Mutational analysis of an antibody Fv designed against a TrpR-like protein

The target was the TrpR-like protein YerC/YecD from Ruminococcus.

Target sequence: MKKERQNADQEALFEAILTLRSPEECYAFFKDLCTYQELNAMAQRLQVAKMLHSGHVFHEIVEETGASTATISRVNRAIKDGCDGYQIIFDRTESPEPPKE

Starting Fv, numbered sequentially along each chain: VH: EVQLQESGPSLVKPSQTLSLTCSVTGDSISRYGWSWIRKFPGNKLEYMGYINLGGIPYYHPSLKSRISITRDTSKNQHYLQLSSVTTEDTATYYCANRQGYYWGEGTLVTVSA VL: DIVLTQSPATLSVTPGDSVSLSCRASQSVIVELHWYQQKSHESPRLLIKYINERASGIPSRFSGSGSGTDFTLSINSVETEDFGMYFCQQRHKHVYTFGGGTKLEIK

All structures and statements about binding come from computed predictions, not measurements.

Trial 1. VH Tyr102Phe left predicted binding essentially unchanged. Either ring lay against target Pro98, suggesting that the hydroxyl added little. VH Arg98 lost its salt bridge to target Glu94 at no evident cost. The starting design remained the parent sequence, the best so far.

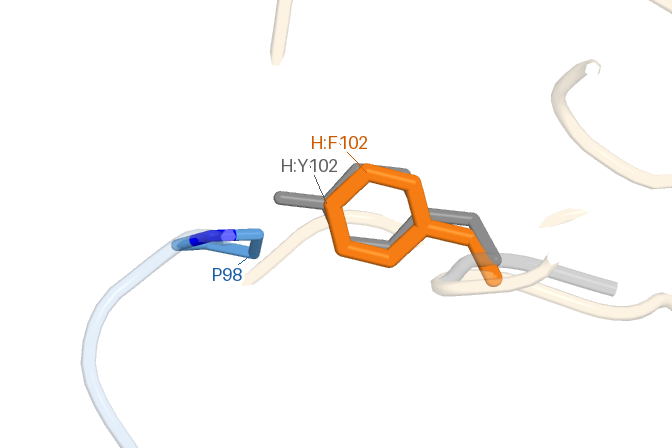
VH Tyr102Phe beside target Pro98, with the old side chain gray, the new one orange and the target blue. These views use one predicted model apiece and draw its polar contacts as dashes; the text counts only contacts that most of the models share.

Trial 2. On this prediction, VL Ser56Tyr would make binding far weaker, and it was discarded. The CDR-L2 serine had nestled against target Glu97, hydrogen-bonding to it and to the backbone of target Lys100. The mutant could not be placed reliably, perhaps because so close an approach left no room for a ring.

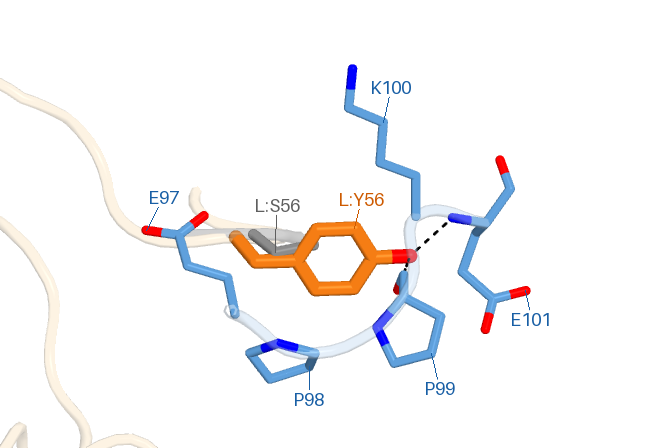
VL Ser56Tyr with target residues Glu97 to Glu101.

Trial 3. What VL Glu32Asp produced was tighter predicted binding, and it entered the parent sequence. The CDR-L1 glutamate had placed a negative charge near target Asp91. The shorter aspartate withdrew from it, although it now met another acid, target Asp84. Several contacts lapsed elsewhere, but VL Tyr50 reached target Ile88 and VL Glu53 paired with target Arg92, which may have contributed.

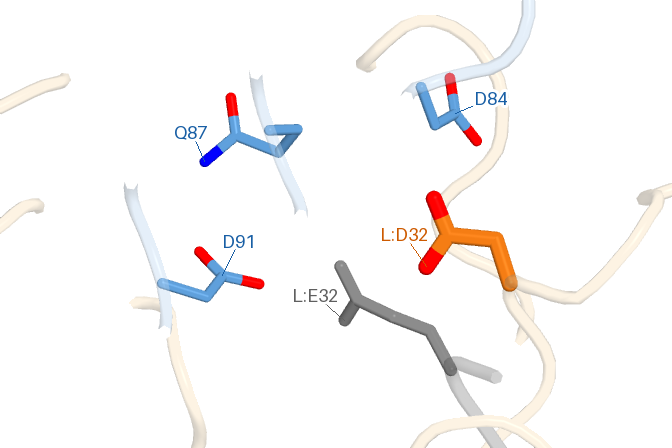
VL Glu32Asp with target Asp84, Gln87 and Asp91.

Trial 4. With VH Asn52Phe in place, the Fv fell far below the parent sequence in predicted binding, and the mutation was dropped. The CDR-H2 asparagine had only grazed target His53, and the mutant gave no dependable complex. So slight a contact did not explain the loss, though the ring may have crowded the loop.

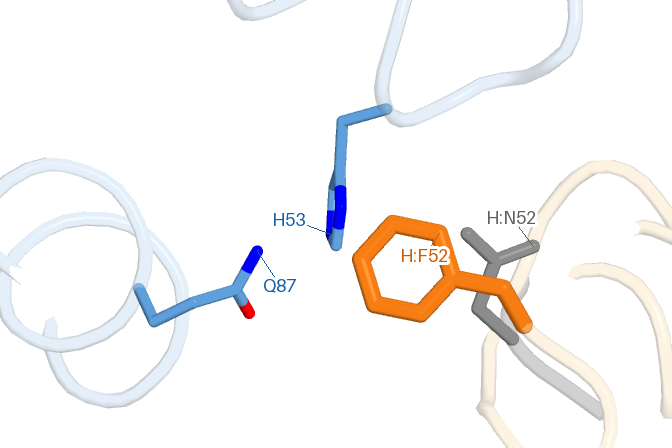
VH Asn52Phe with target His53 and Gln87.

Trial 5. VH Leu53Ile + VL Ile30Phe strengthened predicted binding, and both were carried forward. Each kept its partner, target His53 and Cys83 respectively. New packing appeared along a target helix: VH Arg98 on Gln87, VH Gln99 on Asp91 and VL Val31 on Ile88. A closer fit there may have outweighed the loss of two hydrogen bonds, but neither mutation could be credited alone.

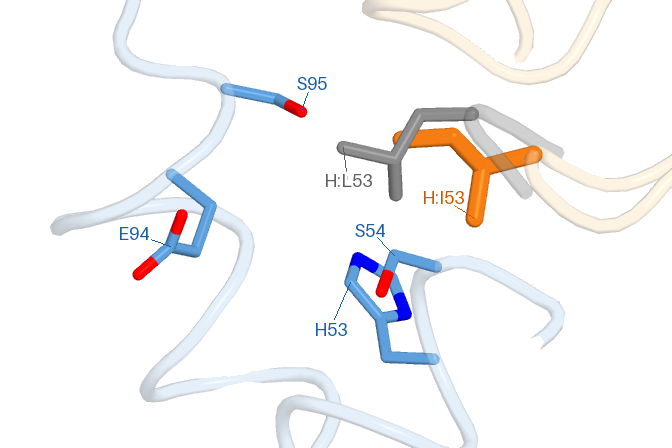
VH Leu53Ile with target His53, Ser54, Glu94 and Ser95.

Trial 6. By this prediction, VL Ala55Leu would weaken binding, so alanine was retained. Both residues merely brushed target Glu97. Neighboring VL Ser56 traded its packing on Glu97 for a hydrogen bond, and VH Arg98 and VH Gln99 lost their packing on the helix. The extra bulk probably disturbed the fit without adding useful surface.

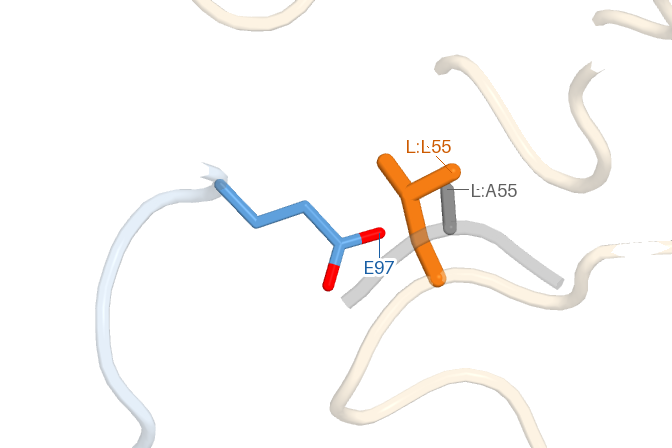
VL Ala55Leu with target Glu97.

Trial 7. The result of VL Tyr50Trp was weaker predicted binding, and it was rejected. The CDR-L2 tyrosine had rested on target Ile88 and Asp91 while hydrogen-bonding to the latter. Tryptophan extended the packing to target Gln87 but gave up that bond, and the salt bridge from VL Arg91 to Asp91 also disappeared. A well-placed hydroxyl apparently mattered more than a larger ring.

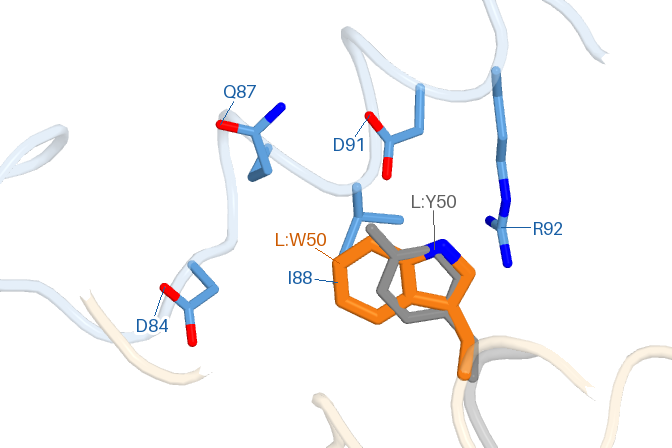
VL Tyr50Trp with target Asp84, Gln87, Ile88, Asp91 and Arg92.

Trial 8. Carrying VH Arg31Phe, the Fv was predicted to bind far less well than the parent sequence, which was kept. The CDR-H1 arginine had hydrogen-bonded to target Ser95 through its backbone, and no trustworthy arrangement emerged for the mutant. Since phenylalanine offers the same backbone groups, that contact alone did not account for the result.

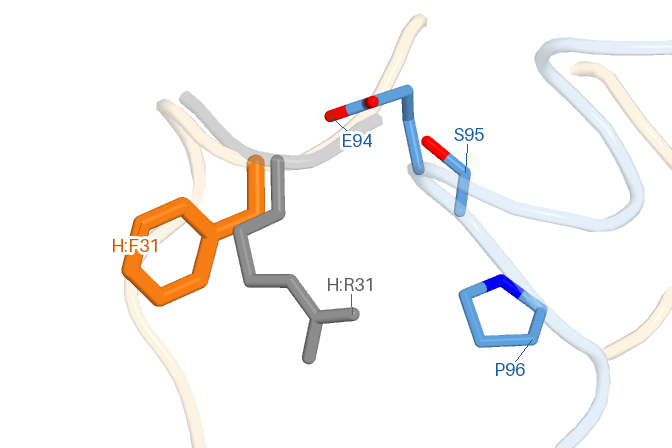
VH Arg31Phe, laid onto the earlier design's pose, with target Glu94, Ser95 and Pro96.

Trial 9. VL Asp32Asn strengthened predicted binding and joined the parent sequence. Aspartate had pressed against target Asp84 despite their like charges. Asparagine, similar in size but neutral, kept the packing and hydrogen-bonded to target Asp84 and Gln87. Exchanging repulsion for hydrogen bonds was the likely source of the gain, which came even though VL Arg91 lost its salt bridge to target Asp91.

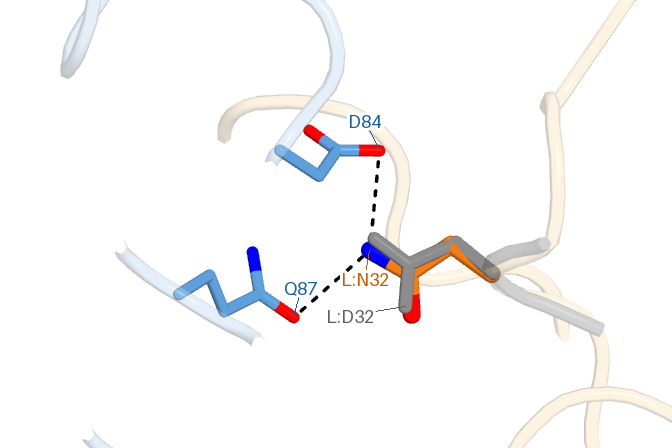
VL Asp32Asn with target Asp84 and Gln87.

Trial 10. According to the prediction, VL Asn52Asp would make binding little different, and it was not adopted. Neither CDR-L2 residue made a lasting contact with the target, so the added charge was presumably too remote to matter.

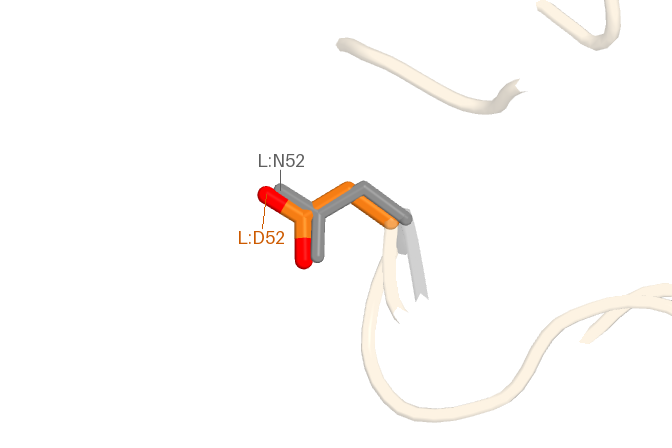
VL Asn52Asp, with no target residue close enough to be drawn.

Trial 11. What VL Tyr96Pro produced was weaker predicted binding, so tyrosine stayed. A marginal contact with target Gln87 vanished, as did the backbone hydrogen bond from VL Lys93 to target Asp84 and the packing of VH Tyr101 on target Pro96. Proline restricts the backbone and may have reshaped CDR-L3. Recovery of the VL Arg91 salt bridge did not compensate.

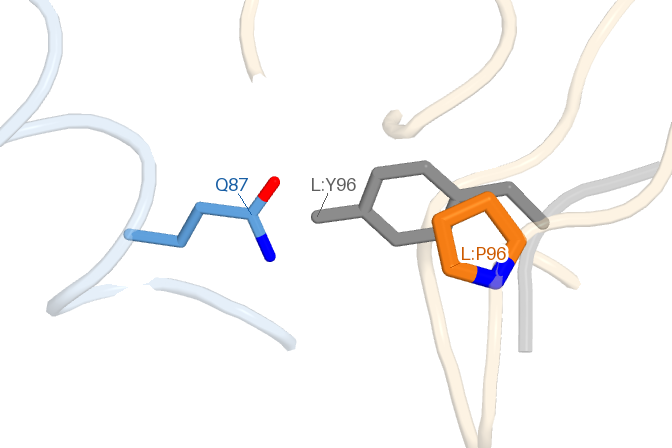
VL Tyr96Pro with target Gln87.

Trial 12. With VH Tyr101Asp + VL His94Asn, the Fv greatly underperformed the parent sequence in predicted binding, and neither was kept. The CDR-H3 tyrosine had spanned target Pro96, Glu97 and Pro98, whereas aspartate reached only Pro96. Two hydrogen bonds to target Ser95 also disappeared, along with the packing of VH Tyr102 on Pro98. VL Asn94 gained bonds to target Gln87 and the Ile79 backbone. Loss of the ring was a plausible cause, but was not tested alone.

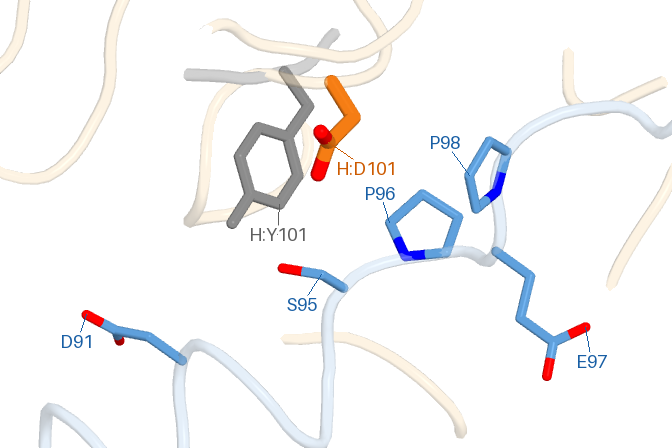
VH Tyr101Asp with target Asp91, Ser95, Pro96, Glu97 and Pro98.

Trial 13. VL Lys93Phe weakened predicted binding and was set aside. The CDR-L3 lysine had lain against target Asp81, its backbone hydrogen-bonding to target Asp84. Phenylalanine packed on target Lys80 and Asp81 but lost that bond. A flexible, positive side chain probably suited this acidic patch better.

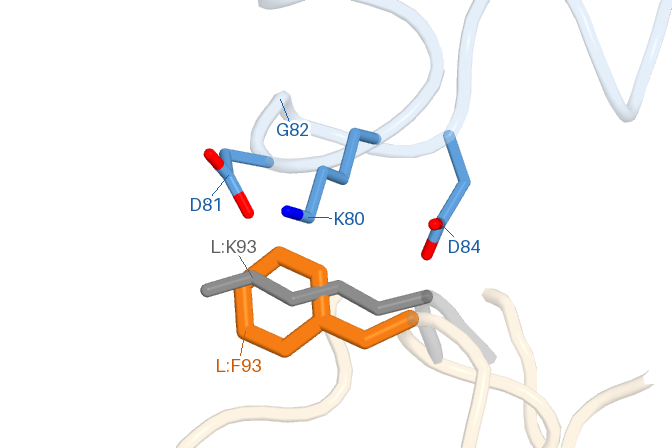
VL Lys93Phe with target Lys80, Asp81, Gly82 and Asp84.

Trial 14. On this prediction, VL Phe30Gly would leave binding about the same, and the parent sequence stood. Removing the ring abolished the contact with target Cys83, while VL Arg91 regained its salt bridge. Either the ring contributed little in this background or the two changes offset each other.

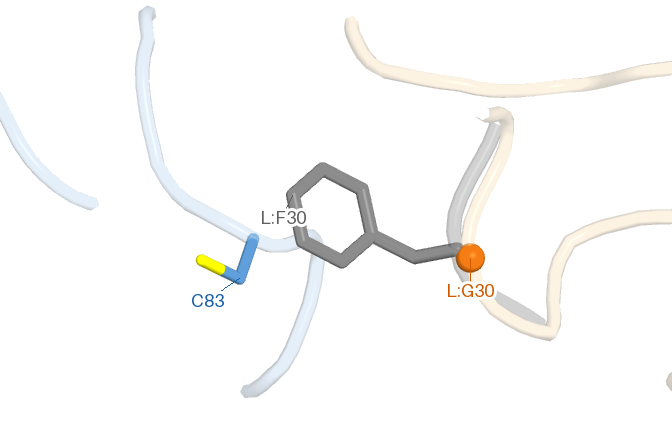
VL Phe30Gly with target Cys83.

Trial 15. The outcome of VH Tyr101Arg + VL Ser56Thr was far weaker predicted binding, and both were discarded. Arginine only skimmed target Pro96 and Pro98, where tyrosine had packed. Threonine lay on Pro98 but lacked serine's hydrogen bonds to target Glu97 and Lys100. Contacts with target Ser95 were lost too. The hold on this loop seemed to have loosened, through either mutation or both.

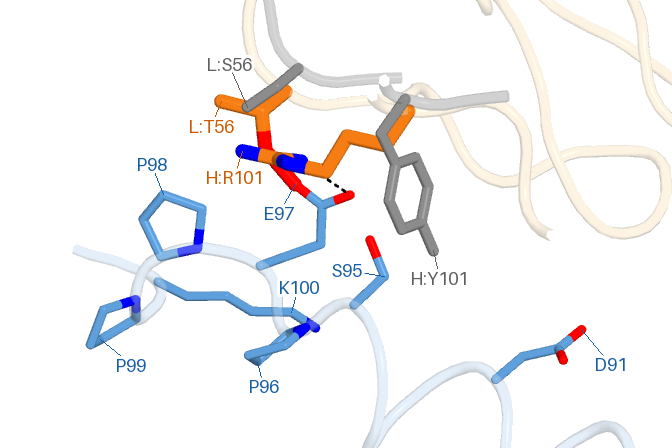
VH Tyr101Arg + VL Ser56Thr with target Asp91 and Ser95 to Lys100.

Trial 16. With VL His94Trp in place, the Fv trailed the parent sequence in predicted binding, so histidine was retained. The larger ring, like the smaller, scarcely reached target Lys80. VH Tyr101 lost its packing on target Pro96, hinting at an indirect effect, but the local contacts gave no clear explanation.

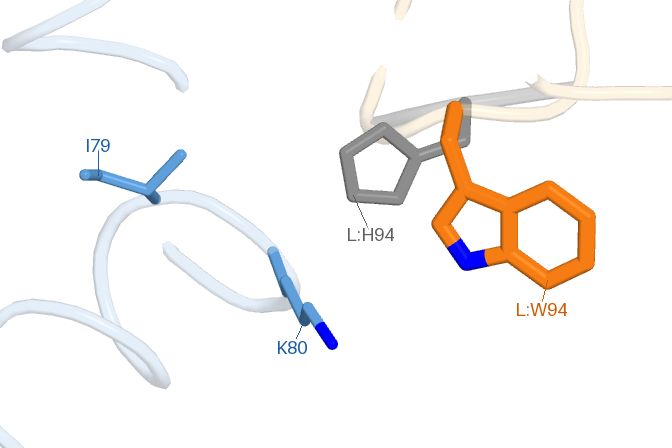
VL His94Trp with target Ile79 and Lys80.

Trial 17. VH Ile53Leu + VH Arg98Val greatly weakened predicted binding, and the pair was rejected. Leucine packed on target His53, which isoleucine now touched only lightly. Valine, short and uncharged, lost the CDR-H3 arginine's salt bridge to target Asp91 and made no stable contact. Because leucine had been tolerated in earlier parent sequences, loss of the arginine was the likelier cause, although it was not isolated.

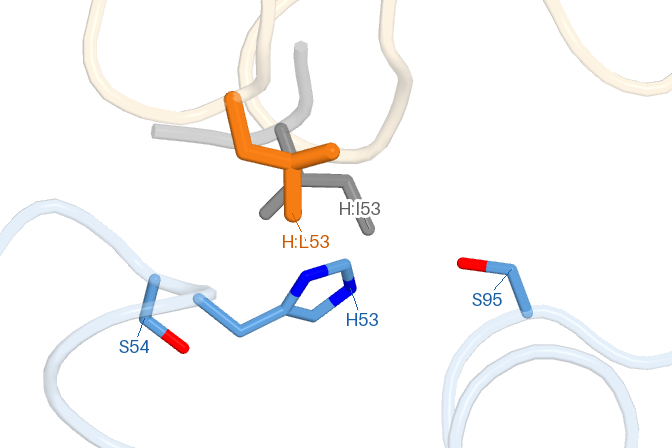
VH Ile53Leu with target His53, Ser54 and Ser95.

The best design overall was the one from trial 9, which differed from the start by VH Leu53Ile + VL Ile30Phe + VL Glu32Asn. Its predicted binding was far better than that of the starting Fv, with moderate confidence in the modelled interface.

Final sequence: VH: EVQLQESGPSLVKPSQTLSLTCSVTGDSISRYGWSWIRKFPGNKLEYMGYINIGGIPYYHPSLKSRISITRDTSKNQHYLQLSSVTTEDTATYYCANRQGYYWGEGTLVTVSA VL: DIVLTQSPATLSVTPGDSVSLSCRASQSVFVNLHWYQQKSHESPRLLIKYINERASGIPSRFSGSGSGTDFTLSINSVETEDFGMYFCQQRHKHVYTFGGGTKLEIK

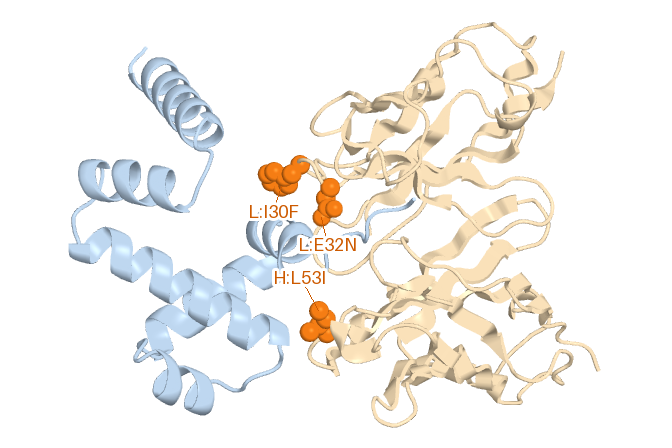
The final complex, with the target pale blue, the Fv pale orange and side chains differing from the start shown as orange spheres.

The predictions favored an Fv that held two stretches of the target. Along the largely acidic surface from Asp81 to Arg92, they favored hydrogen-bond donors and complementary charges. VL32 did best as a neutral amide facing target Asp84 and Gln87, VL50 as a tyrosine on target Ile88 and Asp91, and VL93 as a lysine beside target Asp81. Arginine at VH98, paired with Asp91, also appeared valuable. Along the proline-rich target loop from Ser95 to Lys100, they favored a small serine at VL56 and aromatic rings at VH101 and VH102, although the evidence for VH101 came only from paired mutations.

The predictions disfavored an acid at VL32, proline at VL96, and bulky hydrophobic replacements at VH31, VH52, VL55, VL56, VL93 and VL94. VL30 and VL52 tolerated the changes tried. On this target, the better designs matched charge and hydrogen bonding locally, and a larger side chain seldom helped.